The target is an EthD domain-containing protein: MIKVTVMYPYTEGARFDHTYYRDMHMPMVKARLGSACAYYTIDKGLTGRVPAEPPAFVAMCGFICDSVEGYEAAIQPHRAEILGDIANYTDIVPVVQVSEVIVERLDL

The starting nanobody, numbered sequentially along its chain, is: QLQLVESGGGLVQAGGSMRLSCAASGSTDEYISGWHRQAPGKQRELVAAILEDIISYDDSVKGRFTISRDNTKNTVYLQMNSLKVEDTAVYYCARSDLFFPSLVYWGQGTQVTVSS

The two are predicted to dock like this:
């Protein structure tokens, strides 16, 4: 199980449309990934670690997928569509990381 | 594989200007193209990045540095103006695939030295 994390660095004066990202971009990406992605999260940055500091990232998402290969195969046909949509919600160049999920703990 | 060749580094006086170039062996239209720098004893840090028409800068260089590209030459530029001694570093160009982030291509690095 892997996680693809897309992070938008906080930059003063940069544009990020959280409503479009939540309601338009992310549902579209999930639909294109289909069963290769089990679920996703969207985070809006609140604060940094030190008092009164802005968050390190204004927004980020995480896609939970079974494998890197499954993610890559599912997203490959849709690269142009997904790239072309980024300008509709942000002028921030994202940072992307693929991680192995070591623990997923859902305590209720 | 994508190969990157940097040029344009050297010695410059504080307040001066310099342009770095990064030529790629193939198209980078769907890549995040960027410049990073590493000063002695410091971590490598992102300086500027470009993806399609979207451009980002580190706050320390905003207003002084300009990233641009020429798609007909598969080349990305970093124009550095109003250079400061603290801009002294090895500058690396990079290309990373937004969707396959394990595919990162680095240049060899070029030294920029800003003297007072």
């Amino acid at each position: 199980m892997i996680k693809v994390t897309v992070m938008y660095p906080y930059t003063e004066g940069a544009r990020f449309d959280h409503t479009y990202y939540r309601d338009m971009h992310m549902p579209m990406v999930k639909a294109r990934l289909g069963s290769a992605c089990a679920y996703y999260t969207i985070d809006k940055g609140l604060t940094g670690r030190v008092p009164a500091e802005p968050p390190a990232f204004v927004a980020m998402c995480g896609f939970i997928c079974d494998s890197v290969e499954g993610y890559e195969a599912a997203i490959q046909p849709h690269r142009a569509e997904i790239l072309g949509d980024i300008a509709n919600y942000t002028d921030i160049v994202p940072v992307v990381q693929v991680s192995e999920v070591i623990v997923e703990r859902l305590d209720l | 594989q994508l190969q990157l060749v940097e040029s344009g580094g050297g010695l410059v006086q504080a307040g001066g200007s310099m342009r770095l170039s990064c030529a790629a062996s193939g198209s980078t239209d769907e890549y995040i193209s960027g410049w990073h720098r590493q000063a002695p004893g410091k971590q490598r840090e992102l300086v500027a990045a470009i993806l399609e028409d979207i451009i980002s800068y580190d706050d320390s260089v905003k207003g002084r540095f300009t990233i641009s590209r020429d798609n007909t030459k598969n080349t990305v530029y970093l124009q550095m103006n109003s250079l400061k001694v603290e801009d002294t570093a090895v500058y690396y160009c990079a290309r990373s695939d937004l969707f396959f982030p394990s595919l990162v291509y680095w240049g060899q690095g070029t030294q920029v030295t800003v003297s007072s």

All structures and binding changes here are computed predictions, not measurements.

The first variant carries E30L and S56I. The binder's Glu30, in CDR1, forms a salt bridge with target Arg79 and rests against Leu83, while Ser56, in CDR2, hydrogen bonds to the backbone of target Val93. What follows is a large loss of predicted binding relative to the start. The variant can't be placed reliably on the target, so its contacts are unknown. Neither hydrophobic replacement can make the original polar interaction, and either loss could be responsible.

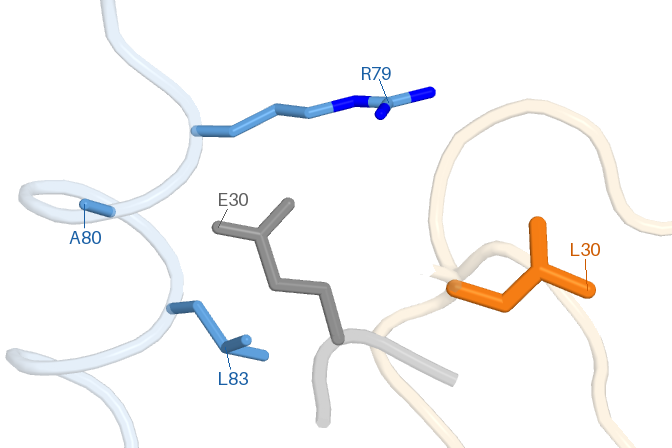
E30L beside target Arg79, Ala80 and Leu83, with the old side chain in gray, the new one in orange and target residues in blue. Only one of the repeated predictions is pictured each time, with dashes for its possible hydrogen bonds; a bond that most other predictions lack is treated as absent in the text.

Next, S56L is paired with F99I. Ser56 supplies that bond to target Val93, and Phe99, in CDR3, sits among the target's helical residues Ile75, Arg79, Ile82 and Leu83, with its backbone bonded to Tyr71. Predicted affinity comes out far below the start, with no dependable binding geometry. Leucine lacks serine's hydroxyl, and isoleucine probably fills the ring's space poorly, but the two effects can't be separated.

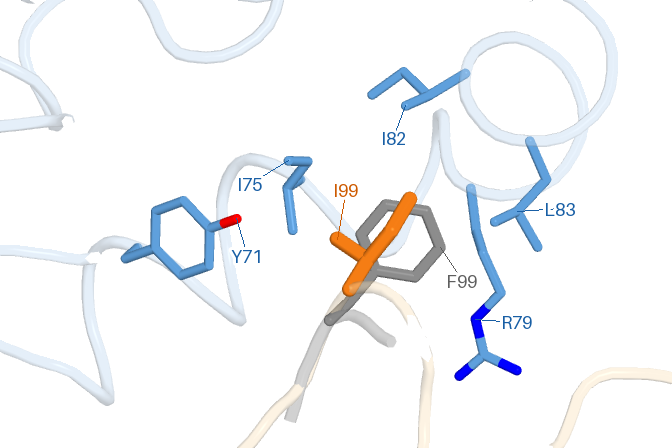
F99I among target Tyr71, Ile75, Arg79, Ile82 and Leu83.

Now take I54F with P101S. The binder's Ile54 lies against target Ile86 and the Asp91 to Val93 loop, and Pro101 covers the target's strand residues Val96 and Val98. Introduce both and you get weaker predicted binding than the start. The pose is uncertain, but phenylalanine may be too bulky for the loop, or serine may give up useful rigidity and nonpolar contact.

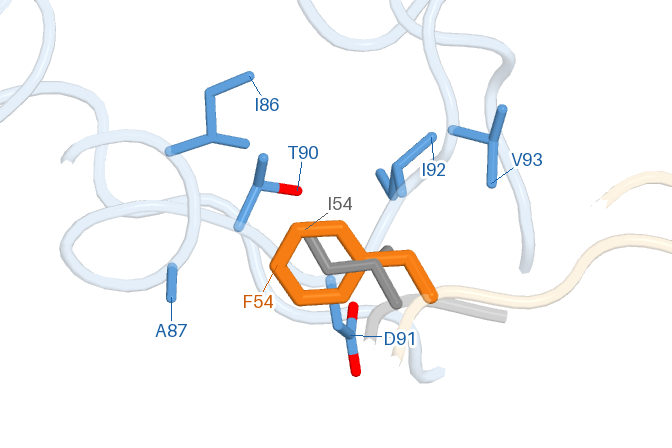
I54F beside target Ile86, Asp91, Ile92 and Val93.

L98I on its own changes a CDR3 leucine that only grazes target Leu83, Ile86, Pro94 and Val96. The result is essentially no change in modelled binding, so the start remains the best design so far. Ile98 makes firmer contact with target Leu83 and Pro94, but this hydrophobic patch seems to accept either isomer.

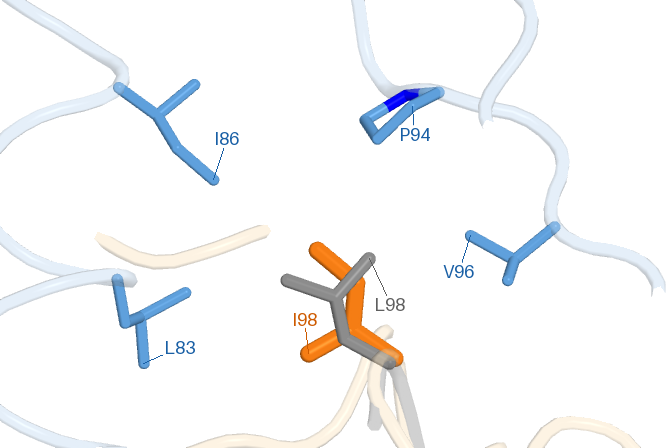
L98I near target Leu83, Ile86, Pro94 and Val96.

Another variant combines D97I and F100S in CDR3. Asp97 forms a salt bridge with target Arg79, and Phe100 leans on target Glu72 and Gln76. The affinity prediction reads lower than for the start. No reliable pose emerges, though isoleucine cannot pair with arginine's charge, which is one plausible cost.

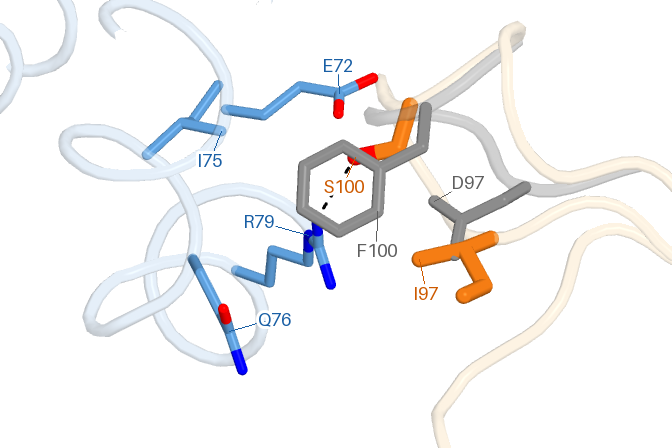
D97I and F100S with target Glu72, Ile75, Gln76 and Arg79.

F99Q alone replaces the binder's ring among target Ile75, Arg79, Ile82 and Leu83. Make that swap and predicted binding falls far below the start, leaving no trustworthy pose. This time the loss belongs to one position. A polar amide is presumably a poor substitute for phenylalanine among aliphatic side chains.

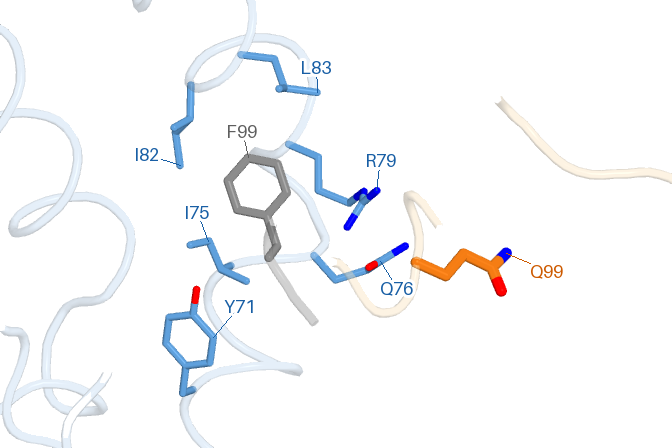
F99Q laid onto the earlier design's pose, with target Ile75, Arg79, Ile82 and Leu83.

The binder is next changed by F100S alone, removing the ring that lies against target Glu72 and Gln76. What follows is stronger predicted binding, and this becomes the best design so far. Ser100 hydrogen bonds to target Gln76, as does the backbone of Phe99, and Pro101 gains contact with target Tyr71 and Glu72. A small polar residue probably suits this polar side of the helix and lets the loop settle in. It also points to D97I as the liability in the earlier pair.

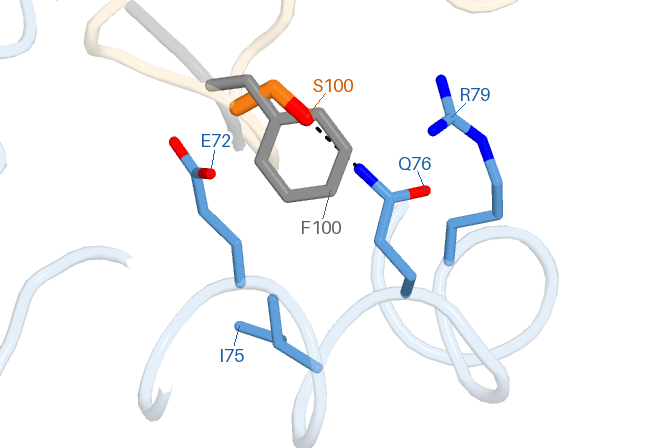
F100S beside target Glu72, Ile75, Gln76 and Arg79.

With Ser100 carried forward, F99Y adds a hydroxyl to the ring nestled among target Ile75, Arg79, Ile82 and Leu83. Predicted affinity is sharply down, and the complex has no well-defined arrangement. The likely problem is that the site has no room or no bonding partner for the hydroxyl, so being aromatic isn't enough.

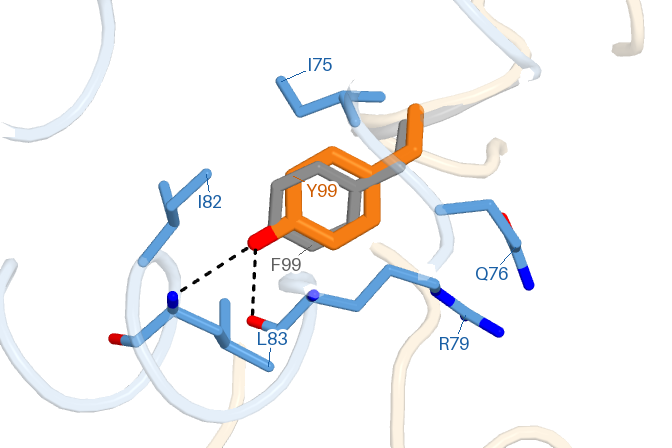
F99Y among target Ile75, Gln76, Arg79, Ile82 and Leu83.

Then come I54A and S102L. The binder's Ile54 touches target Ile86, Asp91, Ile92 and Val93, while Ser102, in CDR3, hydrogen bonds to target Glu72. Put both in and you get an improvement in predicted binding, so both join the best design so far. Ala54 keeps only the Asp91 contact, and Leu102 trades the hydrogen bond for contact with target Val68 and Val98. Covering those valines may outweigh what is given up, though neither mutation is tested alone.

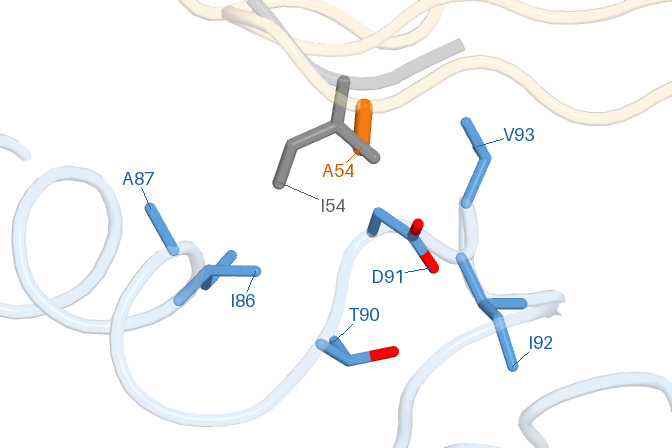
I54A beside target Ile86, Asp91, Ile92 and Val93.

On that background, A54Y and P101K replace the alanine next to target Asp91 and the proline touching target Tyr71, Glu72, Val96 and Val98. The consequence is a severe drop in modelled binding, with no credible pose to inspect. Lysine brings a long, charged chain to a largely nonpolar spot, and tyrosine may crowd the target loop. Either could account for the drop.

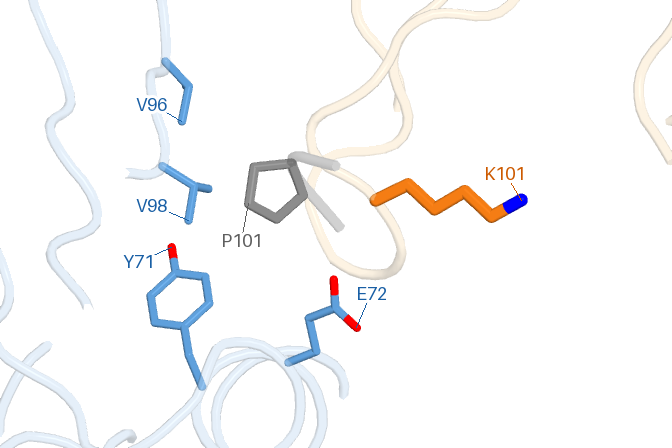
P101K laid onto the earlier design's pose, with target Tyr71, Glu72, Val96 and Val98.

The next pairing is S33M with L98I. Ser33, in CDR1, has no consistent target contact, and Leu98 only brushes target Val6, Tyr71, Ile86, Pro94 and Val96. Predicted affinity is sharply up, making this the best design so far, with both mutations kept. Ile98 sits against target Val96 and bonds through its backbone to target Tyr71, while Met33 still makes no lasting contact. Since L98I was neutral earlier, the contacts don't fully explain the gain. Methionine might support the binding loops from within the nanobody.

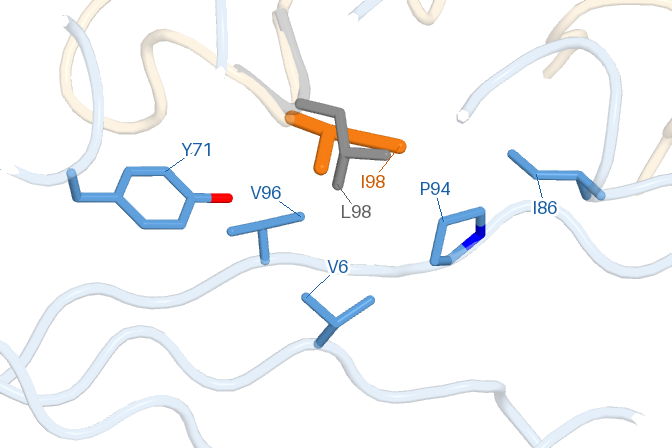
L98I near target Val6, Tyr71, Ile86, Pro94 and Val96.

I98W and F99E alter neighbors in CDR3. Ile98 contacts target Tyr71 and Val96, and Phe99 occupies its site by target Ile75, Arg79, Ile82 and Leu83. Introduce them and you get a steep decline in expected binding, with the pose unresolved. Tryptophan may be too large, and glutamate puts a charge among hydrophobic residues, a cost that nearby Arg79 may not offset.

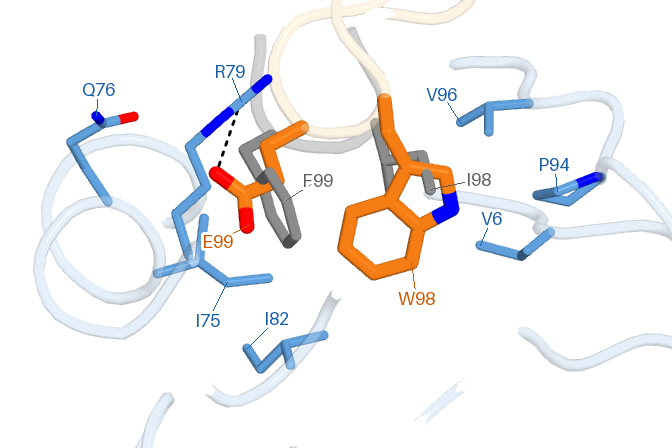
I98W and F99E with target Val6, Ile75, Arg79, Ile82, Pro94 and Val96.

F99W with P101G changes that same phenylalanine along with the proline, which now rests on target Tyr71 and Val98. What follows is much weaker predicted binding than the best design so far, without a reliable placement. The larger ring may not fit, and glycine may loosen a loop that proline holds in shape.

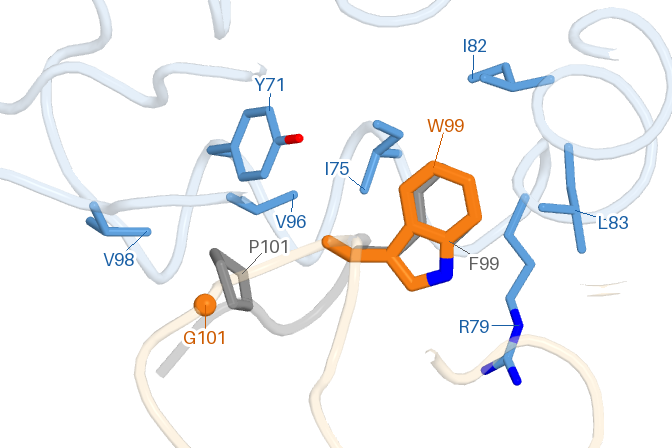
F99W and P101G with target Tyr71, Ile75, Ile82, Leu83 and Val98.

S100I and P101A replace the serine bonded to target Gln76 and the proline against target Tyr71 and Val98. The affinity prediction reads far lower. Ile100 now touches target Glu72 and Ala101 touches target Val96, but the serine's hydrogen bond is gone. So are the backbone bonds from binder Ile98 to target Tyr71 and from Phe99 to target Gln76, suggesting that the pair disturbs how this whole stretch of CDR3 sits.

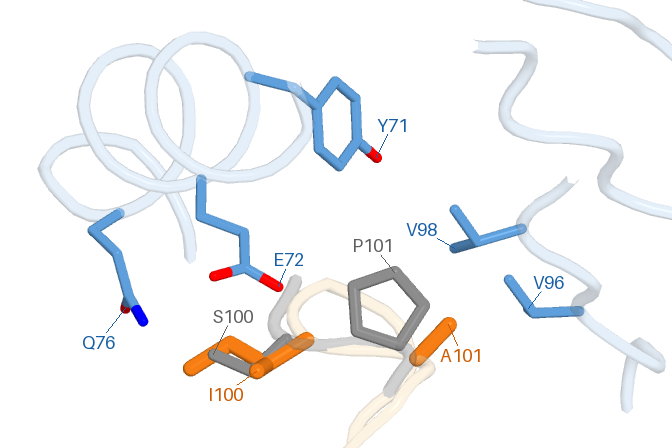
S100I and P101A with target Tyr71, Glu72, Gln76, Val96 and Val98.

A54I and I98L restore two starting residues, where Ala54 touches target Asp91 and Ile98 contacts target Tyr71 and Val96. Make both changes and you get no real shift in predicted binding, so the best design so far stands. Ile54 spreads over target Ile86, Ala87 and Asp91 to Val93, while Leu98 keeps the Tyr71 backbone bond and meets target Pro94 and Val96. Unless the two effects cancel, this hints that Leu102 and Met33 mattered more than their partners in the earlier gains.

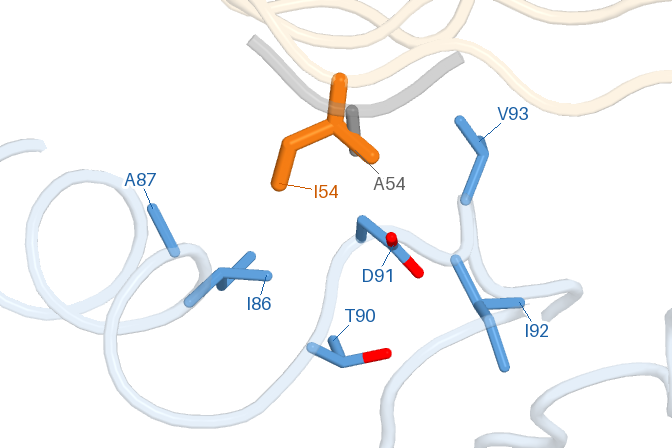
A54I beside target Ile86, Ala87, Asp91, Ile92 and Val93.

Y31D and S100H change a CDR1 tyrosine that just skims target Arg79 and the serine bonded to target Gln76. The result is a decline in modelled binding. Asp31 hardly reaches Arg79 either, while His100 both hydrogen bonds to Gln76 and lies against it. Elsewhere, binder Glu30 loses a backbone bond to target Arg79, and binder Leu51 loses contact with target Leu83. Histidine's bulk may shift the binder, or the new acid may unsettle CDR1.

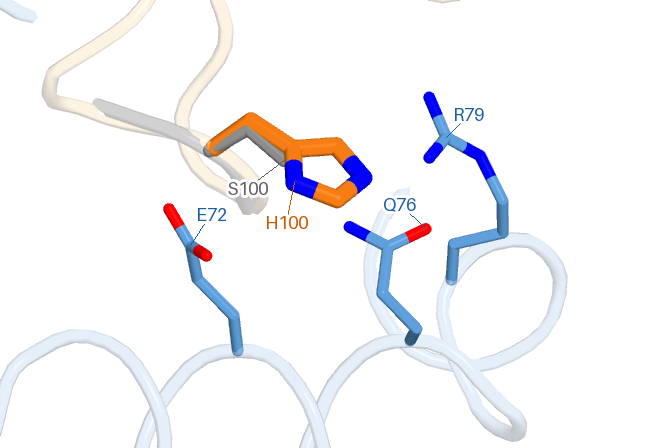
S100H beside target Glu72, Gln76 and Arg79.

The best design overall carries S33M, I54A, L98I, F100S and S102L. Its interface is confidently modelled, and it is predicted to bind far better than the start.

Its sequence is: QLQLVESGGGLVQAGGSMRLSCAASGSTDEYIMGWHRQAPGKQRELVAAILEDAISYDDSVKGRFTISRDNTKNTVYLQMNSLKVEDTAVYYCARSDIFSPLLVYWGQGTQVTVSS

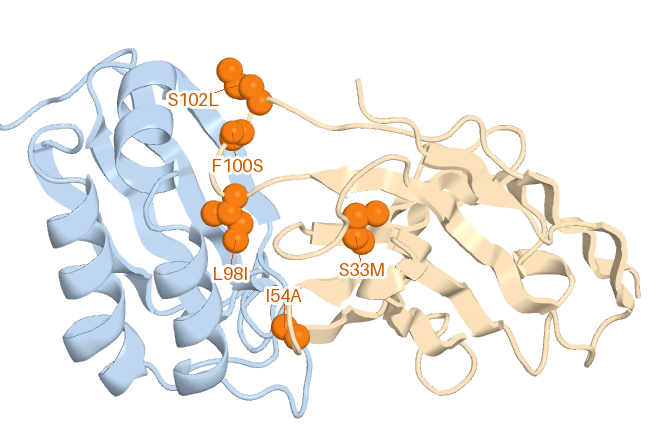
The whole final complex, with the target in pale blue, the binder in pale orange and side chains that differ from the start as orange spheres.

Against this target, the predictions favor a CDR3 built around Phe99, set among target Ile75, Arg79, Ile82 and Leu83. Around it, the binder does best with isoleucine or leucine at 98, a small polar serine at 100 facing target Gln76, proline at 101, and probably leucine at 102 to cover target Val68 and Val98. The favored designs also keep Glu30 and Asp97 paired with target Arg79, and Ser56 bonded to the backbone of target Val93, a residue that binder Ile32, Ala49 and Leu51 also contact. Alanine or isoleucine serves at 54, and Met33 is worth keeping although its role is unclear.

Above all, the predictions argue against replacing Phe99, even with tyrosine, and they also disfavor bulky residues at 100. On the weaker evidence of paired mutations, they discourage replacing Pro101, putting large aromatics at 54 or 98, and swapping the polar side chains at 30, 56 and 97 for hydrophobic ones.